Q: The target is repressor protein CI from Escherichia phage 186: MRIDSLGWSNVDVLDRICEAYGFSQKIQLANHFDIASSSLSNRYTRGAISYDFAAHCALETGANLQWLLTGEGEAFVNNRESSDAKRIEGFTLSEEILKSDKQLSVDAQFFTKPLTDGMAIRSEGKIYFVDKQASLSDGLWLVDIEGAISIRELTKLPGRKLHVAGGKVPFECGIDDIKTLGRVVGVYSEVN

The starting minibinder is: SEADKSLLFSMIPMISTRRFEREGLLKILAGLEEAAKMTDPELAGKIRSGVGKVRELLRNGSKDKGLYHRYMVYLFYDHVQVVERNQ

Predicted complex (target, then binder):
Amino acid sequence: MRIDSLGWSNVDVLDRICEAYGFSQKIQLANHFDIASSSLSNRYTRGAISYDFAAHCALETGANLQWLLTGEGEAFVNNRESSDAKRIEGFTLSEEILKSDKQLSVDAQFFTKPLTDGMAIRSEGKIYFVDKQASLSDGLWLVDIEGAISIRELTKLPGRKLHVAGGKVPFECGIDDIKTLGRVVGVYSEVN
Amino acid sequence: SEADKSLLFSMIPMISTRRFEREGLLKILAGLEEAAKMTDPELAGKIRSGVGKVRELLRNGSKDKGLYHRYMVYLFYDHVQVVERNQ
Repeated sequence: MRIDSLGWSNVDVLDRICEAYGFSQKIQLANHFDIASSSLSNRYTRGAISYDFAAHCALETGANLQWLLTGEGEAFVNNRESSDAKRIEGFTLSEEILKSDKQLSVDAQFFTKPLTDGMAIRSEGKIYFVDKQASLSDGLWLVDIEGAISIRELTKLPGRKLHVAGGKVPFECGIDDIKTLGRVVGVYSEVN
Repeated sequence: SEADKSLLFSMIPMISTRRFEREGLLKILAGLEEAAKMTDPELAGKIRSGVGKVRELLRNGSKDKGLYHRYMVYLFYDHVQVVERNQ
């Protein structure tokens, strides 16, 4: 008995395999599997499911085997343990000293905007997510003030100056008087 | 056979989610070994070898989901051949 009697379409299977490999032409698929174009054409015209191609594709591309065979589910494995986690450098900020700590893994969908070069700063029972590539703008920033690292609210002022808040006493300085390490784009804080 | 097909379909979600839990995995491996008894010696040998590798991963407490995935995809394809060759 042919397994393709399960209602699966091998044309659709082969098309999804091409999609997973990024092939736009069927000849690319034939070349990839080192078969003649006529052999590939036979697979398209026969009802038998190309399980060998699907299995190989899943191994090489990470495409979801169920999606390859049936079209159902995500095209690539969305296992929260393995494939879609963002790894973010971890730090602890204490007493104005930033120390390396374990990386954090979060789901890529956790952020509403991509965080491509980030830090996760543990401080005072919170985790601050920092974008190291952010251009200077008003907001909350990780800063280095003469070797002392802290999280401060910055506001741009006329004359290339900054208003710096978040310490005991707010102050103004020139933009070049402090080093901005990155902009805080998110804060994790547990609530009761 | 319907049992062989049922085993094949039980493998797809495990492979697709990459959730290789010990109890479910051991059930599938035992089923693969049993199905292999009813096919030609060359294919049966391939299946027993692959099952042995996965059992070794479990014995060693491996958490390498990539290795589990690789071996289970190969076993899936081998079992497709069992289903197609038997009855």

A: All structures and binding outcomes here are computed predictions, not measurements.

Q: What does Arg18→Gln do? This binder loop arginine rests against the target's Val77.

A: The edit is predicted to be harmful, so the starting design remains the current lead. Gln18 only grazes Val77, and binder Phe9 loses target Trp8. Arginine's reach or charge may matter here.

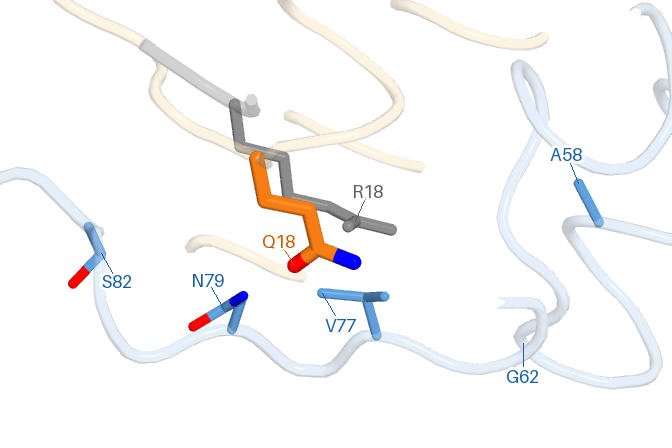
Arg18→Gln, with the old side chain gray, the new one orange, and target residues including Gly62 and Val77 blue. Throughout, dashed lines are the polar contacts of just the one model drawn; the description keeps to bonds found in a majority of the models.

Q: How about Leu43→Ile, Arg70→Tyr and Val73→Ala together? Leu43 has no stable target contact, while in helix 4, Arg70 meets target Leu59 and Val73 meets Ala55 and Leu59.

A: This mutant is predicted to be very harmful and is dropped. It cannot be placed reliably on the target. Disrupted packing around Leu59 is plausible, but no single edit can be blamed.

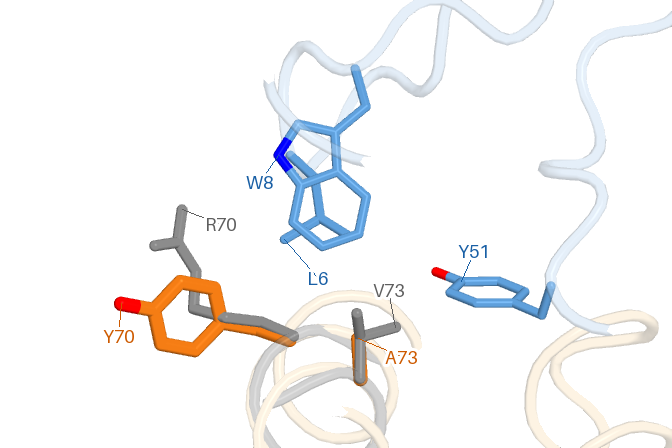
Val73→Ala and Arg70→Tyr, with the binders overlaid and target Leu6, Trp8 and Tyr51 drawn.

Q: And Leu25→Ala, Ser49→Lys and Tyr77→Ile? Only Tyr77 consistently touches the target, at Tyr51 and Asp52.

A: They are predicted to be harmless but bring no gain, so the current lead stays. Ile77 lies against target Ala55 and His56 instead, perhaps trading one patch for a comparable one.

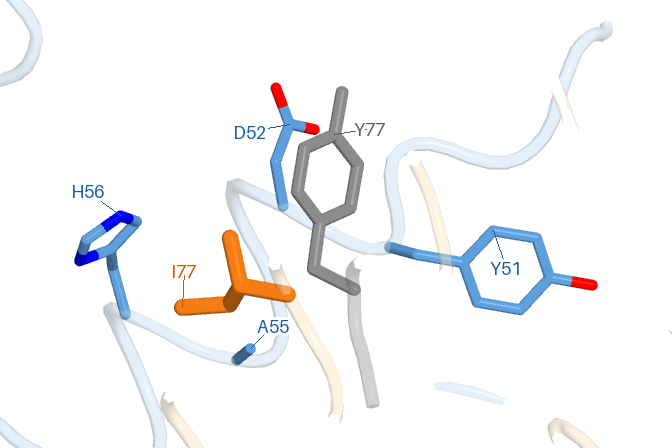
Tyr77→Ile beside target Tyr51, Asp52, Ala55 and His56.

Q: What about Arg18→Phe, back at the contact with target Val77?

A: That is predicted to be harmful, and arginine stays. Phe18 touches target Val77 and Arg80, but the binder shifts and its Phe9 leaves target Trp8. Reaching Val77 is apparently not enough, and arginine's flexibility or polar tip may count too.

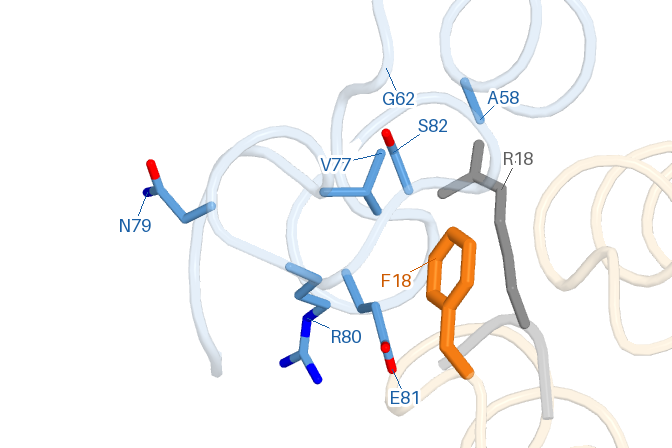
Arg18→Phe among target residues including Val77, Asn79 and Arg80.

Q: What happens with Phe76→Trp? This helix 4 ring sits against target Tyr51, Leu65 and Leu69.

A: It is predicted to be very helpful, and the mutant becomes the current lead. Trp76 keeps the same partners, so its larger ring probably fills this hydrophobic site more completely, shielding more nonpolar surface from water.

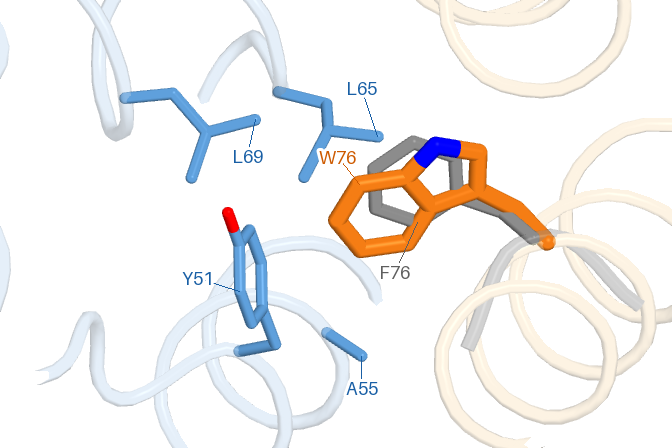
Phe76→Trp with target Tyr51, Ala55, Leu65 and Leu69.

Q: And Ser10→Ala, at a helix 1 position with no lasting target contact?

A: The edit is predicted to be harmless, without enough difference to be kept. Ala10 also stays clear of the target, which likely explains why so little changes.

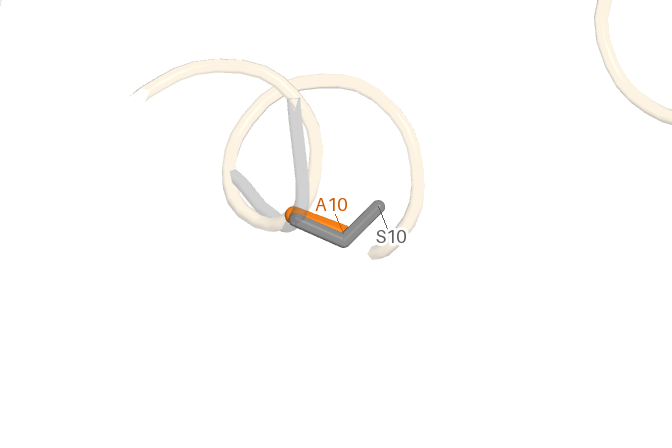
Ser10→Ala, with no target residue near enough to draw.

Q: What of Leu8→Phe, also in helix 1? The leucine only brushes target Ile3.

A: Predicted to be slightly helpful, it joins Trp76 in the current lead. Phe8 nestles against target Ile3, Leu6, Trp8 and Tyr51. The broad ring seems to reach a nonpolar, partly aromatic cluster that leucine largely misses.

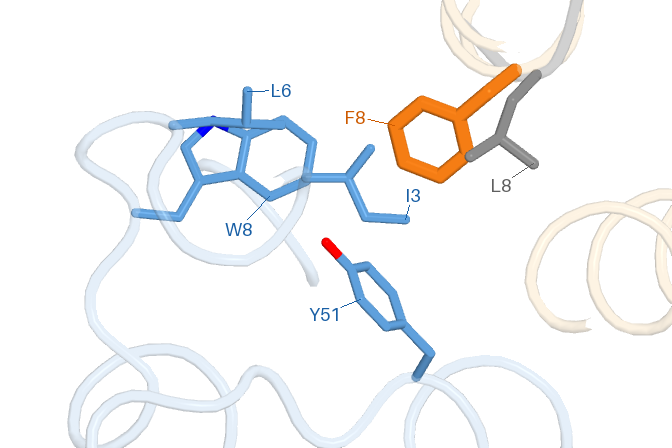
Leu8→Phe with target Ile3, Leu6, Trp8 and Tyr51.

Q: How do Arg18→Gly, Tyr77→Leu and His79→Phe fare? Arg18 now hydrogen-bonds to target Asn64 and the Gly62 backbone, besides touching Val77. Tyr77 meets target Tyr51, Asp52 and Ala55, and His79 has no regular partner.

A: Together they are predicted to be harmful and are set aside. Gly18 loses the arginine's contacts, Leu77 keeps the tyrosine's, and Phe79 stays off the interface. That makes position 18 the likeliest cause, though this mutant does not isolate it.

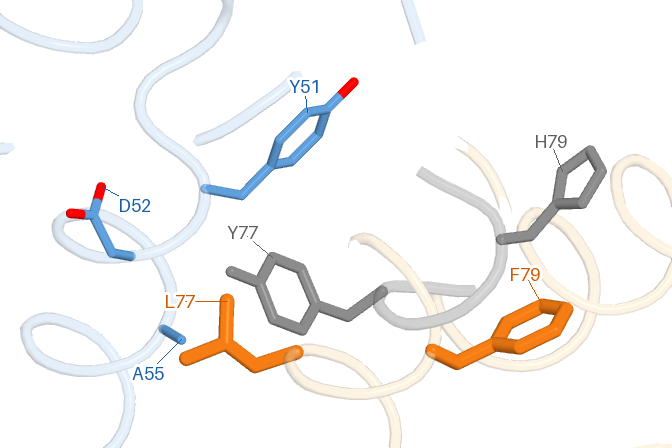
Tyr77→Leu and His79→Phe, with target Tyr51, Asp52 and Ala55.

Q: What about Lys5→Met, Phe9→Val and Gln87→Phe? Lys5 leans on target Met1, Phe9 on Leu6 and Trp8, and the terminal Gln87 skims Met1.

A: The combination is predicted to be harmless, but it does not displace the current lead. Met5 spreads across target Met1, Arg2 and Ile3, while Val9 hardly reaches Leu6 and Phe87 just brushes Arg2. Packing gained at position 5 may offset packing lost at position 9.

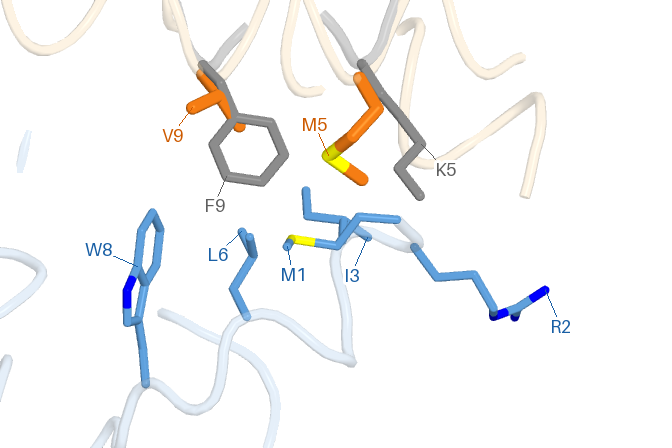
Lys5→Met and Phe9→Val, with target Met1, Arg2, Ile3, Leu6 and Trp8.

Q: And Tyr77→Leu alone, where the tyrosine covers target Tyr51, Asp52 and Ala55?

A: By itself it is predicted to be harmless, and the current lead is unchanged. Leucine touches the same residues, so the ring and hydroxyl seem dispensable. This also suggests that the earlier mutant containing it suffers from its other edits.

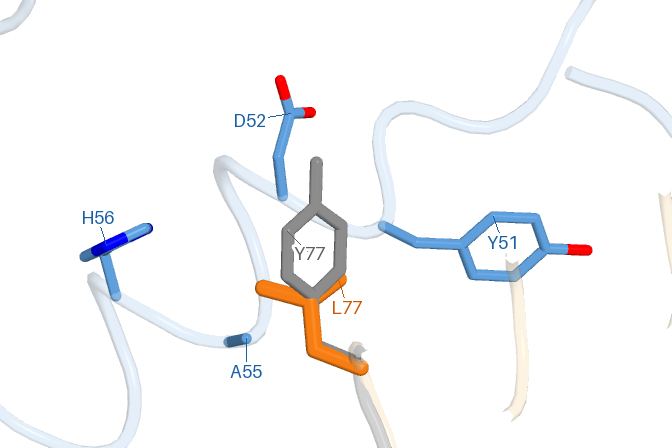
Tyr77→Leu beside target Tyr51, Asp52, Ala55 and His56.

Q: What comes of Ser16→Leu, Arg18→Lys and Gln87→Met? Ser16, in helix 1, hydrogen-bonds to the target backbone at Leu65 and Gln66. Arg18 engages target Gly62, Asn64 and Val77, and Gln87 skims Met1.

A: These are predicted to be very harmful and are discarded. No dependable arrangement of the complex emerges. Leucine's side chain cannot make serine's hydrogen bonds, and lysine lacks arginine's branched tip, so a polar anchor may be lost, but the edits' effects cannot be separated.

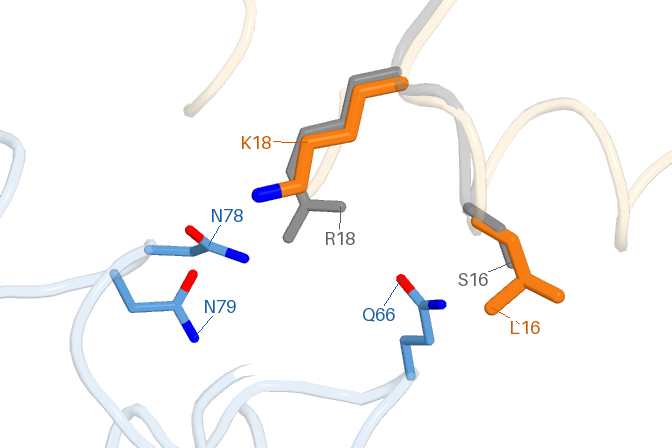
Ser16→Leu and Arg18→Lys, with the binders overlaid and target Gln66, Asn78 and Asn79 drawn.

Q: How about Arg70→Ile, where the helix 4 arginine lies along target Leu59?

A: It is predicted to be harmful, so Arg70 stays. Ile70 still touches Leu59, leaving the result unexplained locally. Binder Phe9 loses target Trp8 and binder Ile12 loses target Leu69, which may mean helix 1 sits less well.

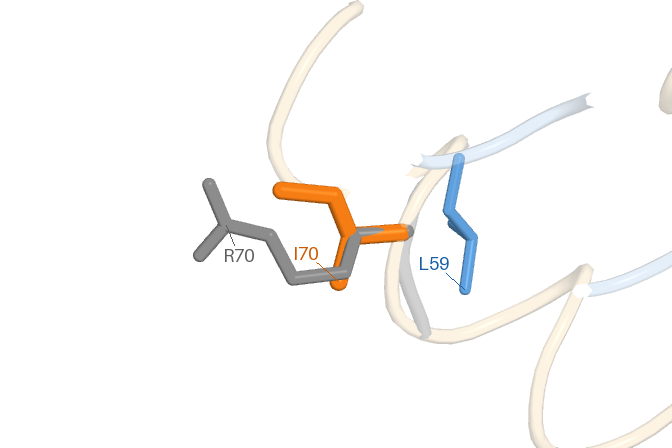
Arg70→Ile, with the binders overlaid and target Leu59 drawn.

Q: What about combining Ser10→Ala, Tyr74→Leu and Tyr77→Leu? Ser10 is off the interface, Tyr74 in helix 4 touches target Leu59, and Tyr77 meets target Tyr51, Asp52 and Ala55.

A: The set is predicted to be slightly helpful, and all three edits enter the current lead. Both leucines keep the tyrosines' partners and Ala10 gains none, so contacts do not explain the improvement. Alanine and leucine favor helices, which might contribute, but no edit earns the credit alone.

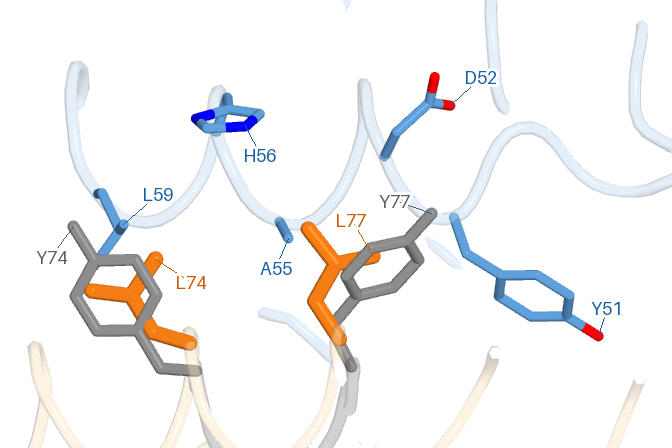
Tyr77→Leu and Tyr74→Leu, with target Tyr51, Asp52, Ala55, His56 and Leu59.

Q: And Arg19→Asp? This binder loop arginine sits near another positive charge, the target's Arg80.

A: The charge reversal is predicted to be harmless, with no clear benefit, and is not kept. Asp19 forms no stable target contact. The repulsion it removes may be weak, as is common between charges exposed to water.

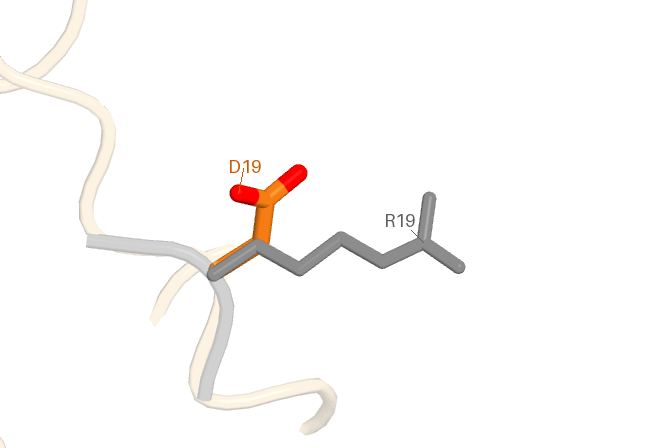
Arg19→Asp, with the binders overlaid and no target residue near enough to draw.

Q: Which design comes out best overall?

A: The one carrying Leu8→Phe, Ser10→Ala, Tyr74→Leu, Phe76→Trp and Tyr77→Leu. It is predicted to bind far better than the starting design, with a confidently modelled interface.

Its sequence is: SEADKSLFFAMIPMISTRRFEREGLLKILAGLEEAAKMTDPELAGKIRSGVGKVRELLRNGSKDKGLYHRYMVLLWLDHVQVVERNQ

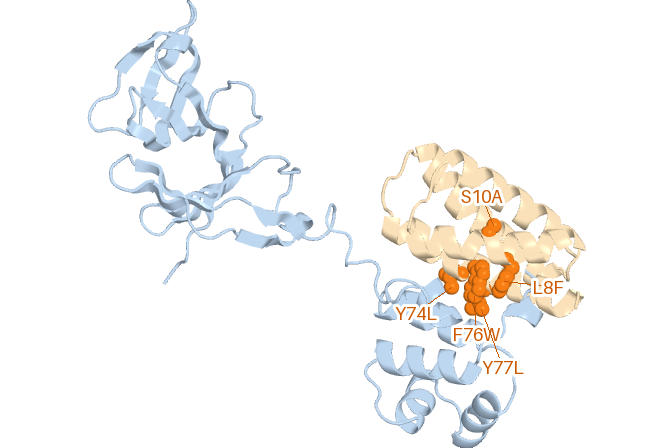
The whole final complex, with the target pale blue, the binder pale orange, and side chains that differ from the start as orange spheres.

Q: What does this target want from a binder?

A: The predictions favor large aromatic side chains on its hydrophobic patches: above all binder Trp76 against target Tyr51, Leu65 and Leu69, and more modestly binder Phe8 against target Ile3, Trp8 and Tyr51. Binder Phe9, Ile12, Ile15, Val73 and Val80 extend that nonpolar face, and leucine suffices at positions 74 and 77.

They also favor keeping binder Arg18 by target Val77 and binder Arg70 by target Leu59. The small, polar Ser16, which hydrogen-bonds to target Asn64 and the Gln66 backbone, is probably worth keeping, as is Val73, although the evidence for both comes from combined edits. The edits to avoid are glutamine or phenylalanine at binder position 18 and isoleucine at 70. A hydrophobic replacement can keep the local contact and still be predicted to weaken the interface as a whole.